A phenylalanine in an exposed loop was the landmark of this site on the target, a protein adenylyltransferase from the Terrabacteria group. The binder both nestled against this residue and hydrogen-bonded to its backbone.

Target sequence: MTVDPYVDPRTGVLINKLGIADADQLQQAVADVSAARLGQLAIRPLAGLYDLVHLRQFHKRIFGDVFAWAGQIRSVQIFKETGFCLPQHIESYAADEFAKLAKDDYLKNLPLHQFVQKLAYYHAEINEMHPFREGNGRAQRAFLRQLASDAGYQLDWNLIDAEENTSAAVAAHQGDLEPLTRLLAVIVKSAGAHH

Starting minibinder, 80 residues: MTREERLRDLRGEEGGAPDPNAIPDSPDPDDGADNVDIRAQRPRLARLLRNPVYNPSPGRRRVRDRVFAPALALLEAALR

Structure prediction before any mutation:
């Protein structure tokens, strides 16, 4: 049996601050807490430089009341069909990709179609990093929503269903960005004045 | 180096099965956790403040008091 230091061997669920031993109850508590924190982030953005430190801060803000390891880079390898980035490579991979994001001026001043293409690229690269033991999707979506907002675009993750989101992420992990690009084209809108 | 070559190196794989020591990733549910419509969040937070699941222990009461209550107060202030 693979040893997972994040799982309590007596309960079989992730070690948590709430004393929860039941998997379904923990999942519900994570959903409740993360929804509350995502709502707060929509009102009070999290200042930062759009680098790995900033992505870790999103994760800590969203999950820190449930998991003591929130905001920490994972120590274990994880996979979905193929592996994600090895733990020892996450920091260097992130440094390279976020340097590109900075050189792209945080996607500012791009017309919609170019913005969507670049957004799909960085979404896929952050998903390959997969820096956390759990909660990668919510952290990266919150990070990207704020990046888009600073660039003048509204990114509304509520416009897609879970099946479409999962299919696009799986395809991107396998090297096909087209489904993700098409999905983002549907959910990205100019945040410009209506008036 | 191509992106595919770079990713193969970063994953420590040669196009084969996952590392037997690797942990399966959990599904990332789209259960409304990403919902940032603050008007929709208000009734959810109000229900969470009354949910007895967040009462039976000090740790769970801290989530109610430190997360749900302040989030609701922030949303109410933003909506005024």

The binder's first helix lay near target Glu128, a long loop ran past the landmark Phe79 toward target Arg141, and its second and third helices covered the target helix spanning Asp32 to Ile43. Computation, not experiment, supplied every structure and every verdict on whether binding rose, fell or held. Each variant was compared with its parent, the best design up to that point.

## Variant 1: p.Leu75Val

Leu75, in the binder's third helix, rested against target Ile43. The predicted effect of shortening it was positive, and Val75 was carried forward. Valine only grazed Ile43, while binder Gln41 gained contact with target Gly39. The smaller side chain may have let the helices settle differently.

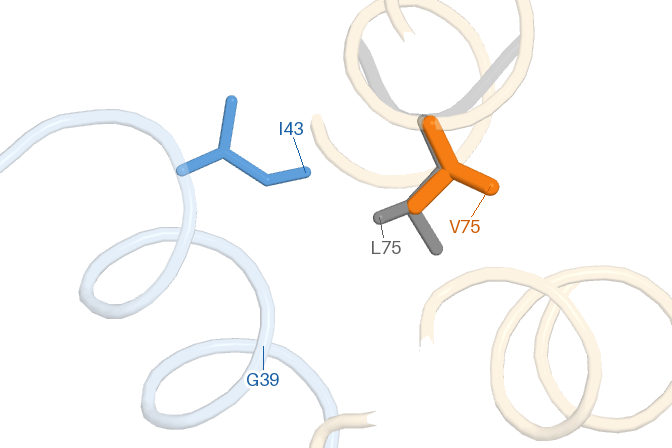
Close-up of p.Leu75Val with target Gly39 and Ile43, showing the old side chain in gray, the new one in orange and target residues in blue. Dashes in these pictures mark polar contacts in a single prediction; the text counts only contacts that most of the models share.

## Variant 2: p.Arg11Ser, p.Glu13Ser and p.Ala33Leu

Arg11, in the binder's first helix, formed a salt bridge with target Glu128, hydrogen-bonded to Gly83 and His173, and touched Phe84. In the binder loop, Glu13 bonded to the target's Gly83 backbone and Ala33 met target Ala35. Computed binding went down, so the parent stayed.

Ser11 still touched Gly83 and gained a backbone bond to target Gln77, but lost the arginine's polar network. Ser13 only brushed Gly83, and Leu33 lay among target Trp157, Ile160, Ala162 and Asn165. Losing the arginine was a plausible cost, though its share was not isolated.

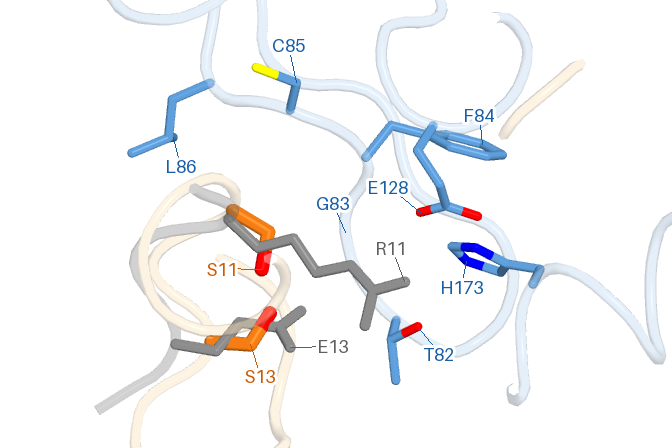
The replacements p.Arg11Ser and p.Glu13Ser near target Gly83, Phe84, Glu128 and His173.

## Variant 3: p.Arg60Leu

Arg60, in the binder's third helix, leaned on target Leu18 and hydrogen-bonded to its backbone. With leucine, computed binding went up, making this the new parent. Leu60 kept the contact without the hydrogen bond, which suggested that a compact nonpolar neighbor suited Leu18 better than a flexible, charged one.

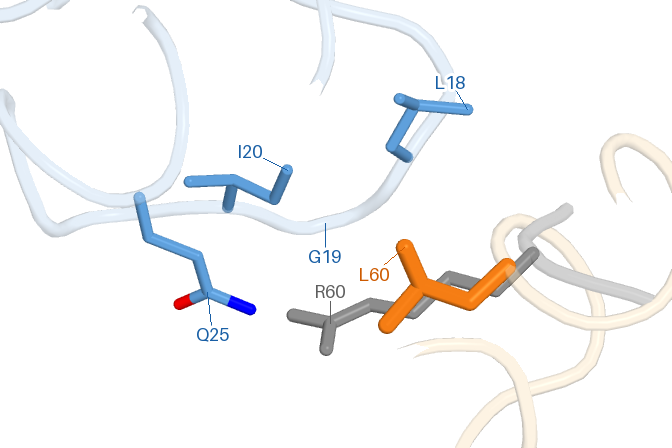
The site of p.Arg60Leu, with target Leu18, Gly19, Ile20 and Gln25.

## Variant 4: p.Ile38Pro

In this parent, Ile38 of the binder's second helix only skimmed target Ile43. The predicted effect was neutral, and isoleucine remained. Proline made no lasting contact with the target, but there had apparently been little to lose.

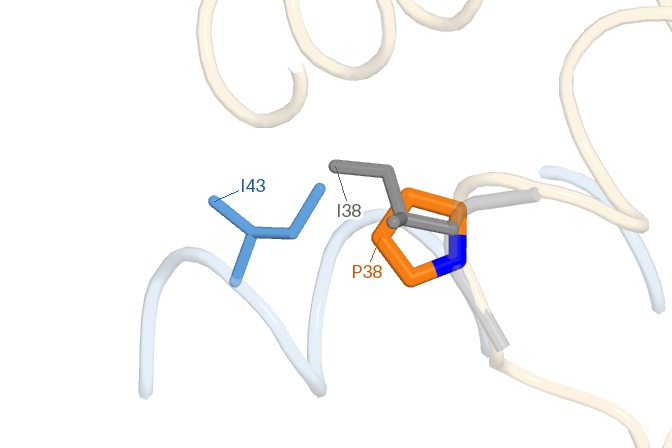
The replacement p.Ile38Pro beside target Ile43.

## Variant 5: p.Gly12Lys

Gly12, just beyond the binder's first helix, lightly touched target Leu86. Lysine had a negative predicted effect and was dropped. It found no steady partner, and other contacts lapsed, including that of binder Leu10 with target Cys85. Glycine allows backbone angles that other residues resist, and the exit from the helix may have needed that freedom.

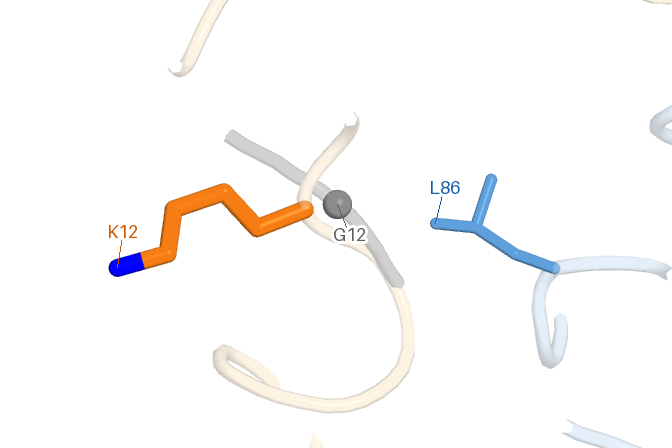
A view of p.Gly12Lys and target Leu86.

## Variant 6: p.Arg11Tyr

Binder Arg11, which linked target Gly83, Phe84, Glu128 and His173, was now replaced alone. Computed binding went down, and arginine was retained. Tyrosine preserved the Gly83 and Phe84 contacts, but lost His173 and offered Glu128 a hydrogen bond in place of a salt bridge. As with serine, the likely deficit was the guanidinium group, which combines positive charge with several hydrogen-bond donors.

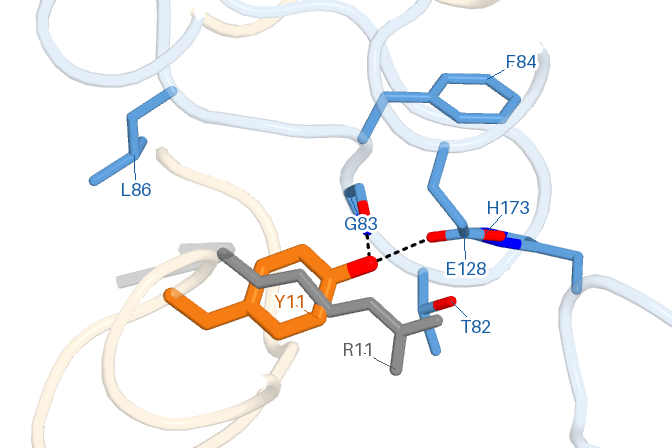
The replacement p.Arg11Tyr among target Gly83, Phe84, Glu128 and His173.

## Variant 7: p.Leu7Ile

Leu7, in the binder's first helix, lay against target Glu128. Computed binding held about level, leaving the parent in place. Isoleucine made the same contact, so the branching of this side chain seemed to matter little.

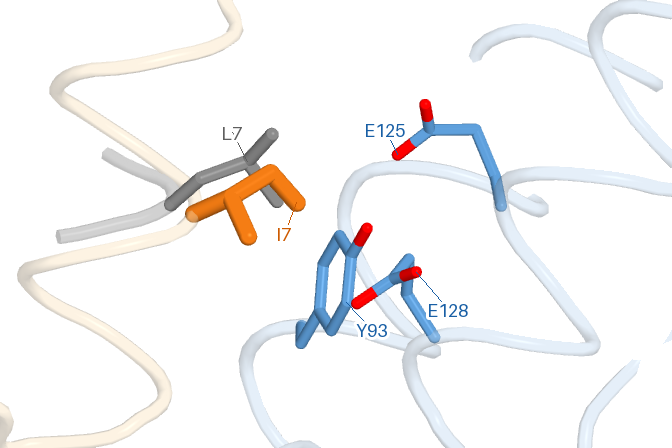
The site of p.Leu7Ile, with target Tyr93, Glu125 and Glu128.

## Variant 8: p.Asp9Phe, p.Ser26Pro and p.Arg66Asp

Asp9 in the binder's first helix grazed target Leu86 and His89, Ser26 in its loop hydrogen-bonded to target Glu134, and Arg66 in its third helix brushed target Arg37. The combined predicted effect was positive, and all three replacements entered the parent.

Phe9 settled against His89, Pro26 rested on Glu134 without the hydrogen bond, and Asp66 remained at the fringe of Arg37. Aromatic packing, a stiffer loop and less charge repulsion could each have helped, but none was tested separately.

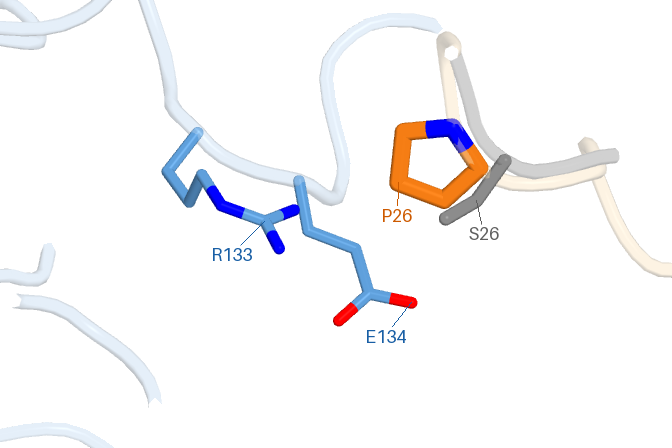
Close-up of p.Ser26Pro with target Arg133 and Glu134.

## Variant 9: p.Asp28Asn, p.Gln41Asn and p.Leu60Ile

Asp28, in the binder loop, formed a salt bridge with target Arg141. Gln41, in the second helix, bonded to the backbone of target Ala35 and touched Gly39, while binder Leu60 met target Leu18. Computed binding went down sharply, and the set was discarded.

Neutral Asn28 lost the salt bridge, the shorter Asn41 lost the hydrogen bond, and Ile60 shifted to target Ile20. Losses in separate regions probably added up, although their individual weights were unknown.

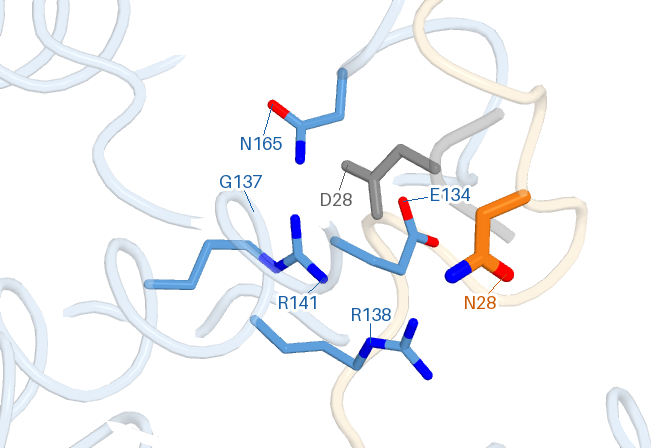
The replacement p.Asp28Asn near target Glu134, Arg138 and Arg141.

## Variant 10: p.Asp28Trp

Here only binder Asp28, the partner of target Arg141, changed. The predicted effect was negative, so aspartate stayed. Tryptophan reached target Lys80, Thr166, Ala169 and Val170, but the salt bridge disappeared, as did the packing of binder Asp25 against target His130. The added surface apparently could not repay a lost charge pair and a disturbed loop.

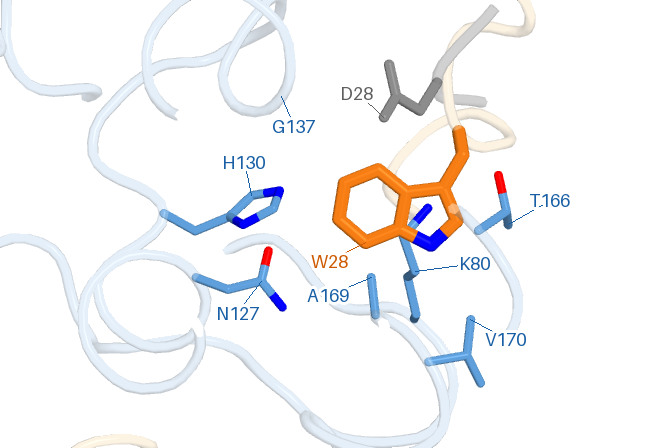
A view of p.Asp28Trp with target Lys80, His130, Thr166, Ala169 and Val170.

## Variant 11: p.Val63Met

Val63, in the binder's third helix, sat against target Leu18 and Val33. Methionine left computed binding essentially unchanged and was not adopted. It kept those neighbors and extended to target Asp65, whose charged side chain probably offered little to a nonpolar one.

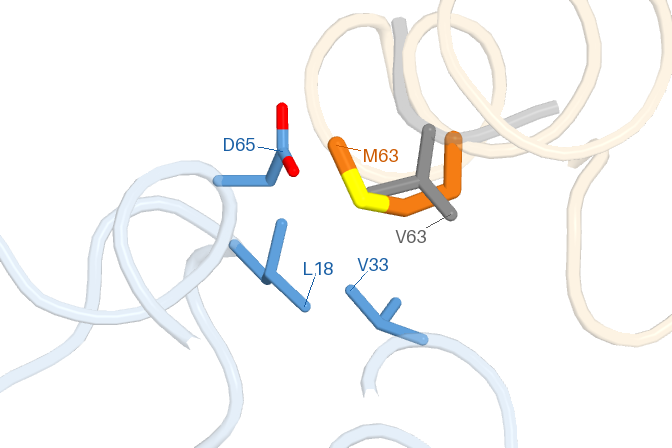
The site of p.Val63Met, with target Leu18, Val33 and Asp65.

## Variant 12: p.Asp28Glu, p.Phe68Val and p.Ala71Gly

Binder Asp28 paired with target Arg141. In the binder's third helix, Phe68 covered target Asp32, Val33 and Ala36, and Ala71 touched target Gln40. The predicted effect was strongly negative, and the parent stood.

Glu28 preserved the salt bridge, whereas Val68 had no stable target contact and Gly71 scarcely reached Gln40. That pattern pointed toward the third helix, where glycine might also have loosened the fold, but this variant alone could not separate the causes.

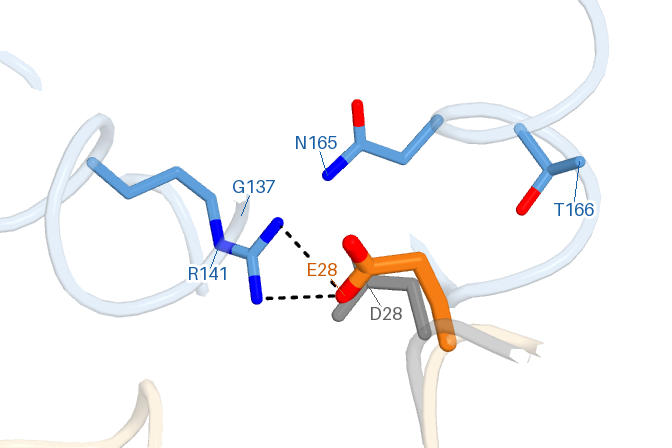
Close-up of p.Asp28Glu with target Gly137, Arg141, Asn165 and Thr166.

## Variant 13: p.Asn21Asp

Asn21, in the binder loop, made glancing contact with target Thr2 and Gln77. No appreciable change in binding was predicted, and asparagine was kept. Aspartate sat more closely against Thr2 but formed no salt bridge, consistent with a tolerant position at the rim.

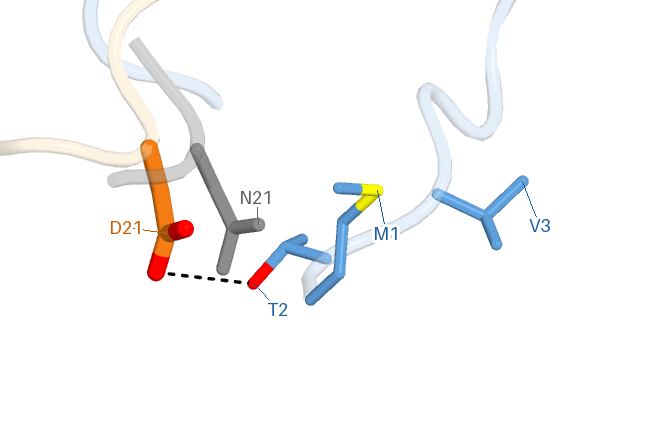
The replacement p.Asn21Asp beside target Met1, Thr2 and Val3.

## Variant 14: p.Gly59Tyr

Gly59, in the binder's third helix, hardly reached target Lys17 and Leu18. The predicted effect was neutral, so the parent was unchanged. Tyrosine lay against Leu18, while binder Val63 lost contact with target Val33. The gain and loss may have cancelled.

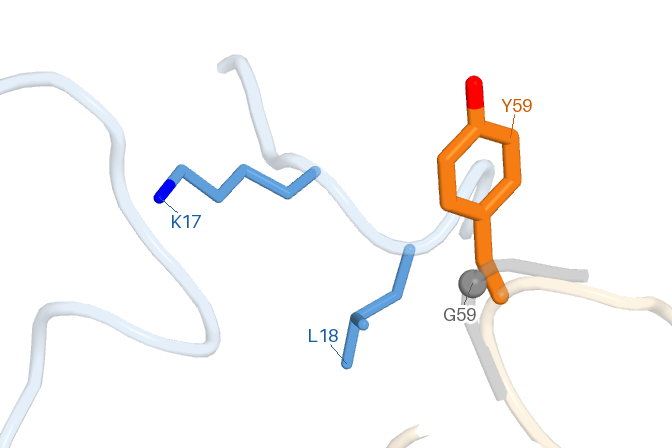
A view of p.Gly59Tyr with target Lys17 and Leu18.

## Variant 15: p.Phe68Val

Binder Phe68, spread over target Asp32, Val33 and Ala36, was replaced by itself. Computed binding went down steeply, and phenylalanine remained. Valine only skimmed Asp32 and Ala36, and binder Asp31 lost its salt bridge with target Arg138. The ring probably filled space along the target helix that valine could not. This replacement could therefore have accounted for much of the loss in variant 12.

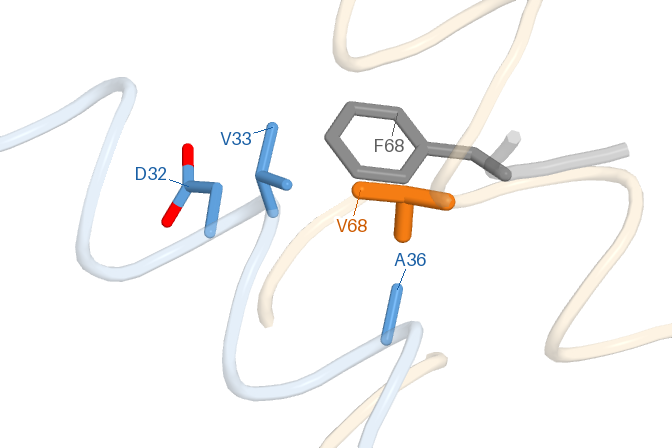
The site of p.Phe68Val, with target Asp32, Val33 and Ala36.

## Variant 16: p.Leu10Ser, p.Asp28Met and p.Arg62Glu

Leu10, in the binder's first helix, nestled among target Cys85, His89 and Tyr93 and shared a backbone hydrogen bond with Leu86. Binder Asp28 paired with target Arg141, and Arg62 in the third helix grazed target Lys17. Together the replacements had a negative predicted effect, and none was kept.

Ser10 held the backbone bond and Tyr93 but lost Cys85 and His89. Met28 touched target Arg141, Ala162 and Asn165 and bonded through its backbone to Thr166, while Glu62 had no steady partner. Both the reduced packing and the missing salt bridge were plausible causes.

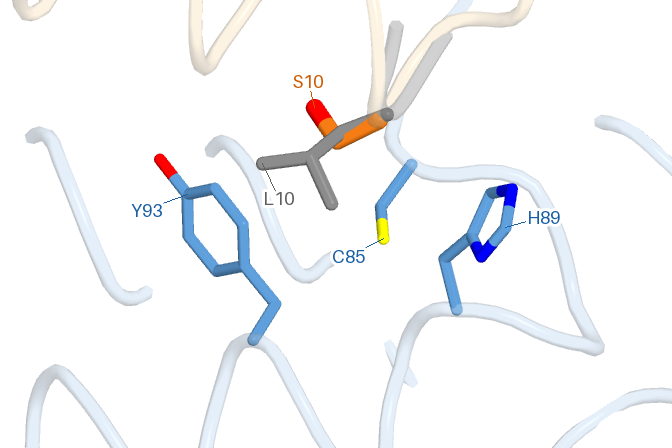
Close-up of p.Leu10Ser with target Cys85, His89 and Tyr93.

## Reading the interface

The best design was variant 8, which carried p.Asp9Phe, p.Ser26Pro, p.Arg60Leu, p.Arg66Asp and p.Leu75Val. Its predicted binding was far better than that of the start, and its interface was modelled with confidence.

Its sequence: MTREERLRFLRGEEGGAPDPNAIPDPPDPDDGADNVDIRAQRPRLARLLRNPVYNPSPGLRRVRDDVFAPALALVEAALR

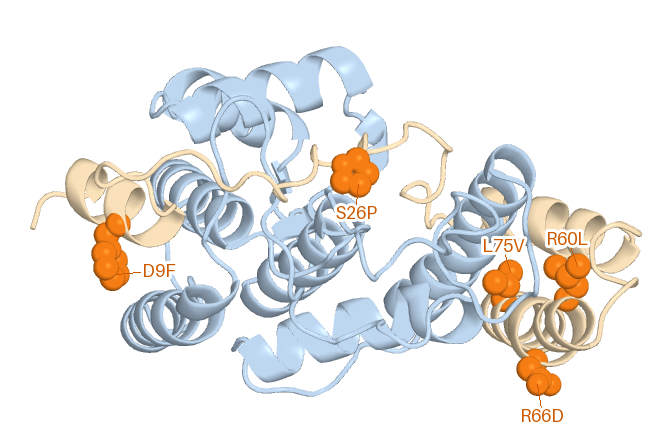
The whole final complex, with the target in pale blue, the binder in pale orange and the side chains that differ from the start as orange spheres.

The predictions favored a binder that held several patches at once. The clearest requirements were a large aromatic side chain at binder position 68 against target Asp32, Val33 and Ala36, arginine at 11 for target Glu128 and His173, and an acidic residue at 28 for target Arg141. Binder Leu10 and the backbone pairing of binder Ile23 and Asp25 with target Phe79 also supported the modelled interface, though neither feature was tested alone.

Elsewhere in the binder, the predictions preferred leucine to arginine at 60, valine to leucine at 75 and glycine to lysine at 12, and favored Phe9, Pro26 and Asp66 as a set. Positions 7, 21, 38, 59 and 63 tolerated the replacements tried without benefit. The changes to avoid, on this computed evidence, were shrinking the aromatic anchor and trading a well-placed charge for bulk, even when the larger residue touched more of the target.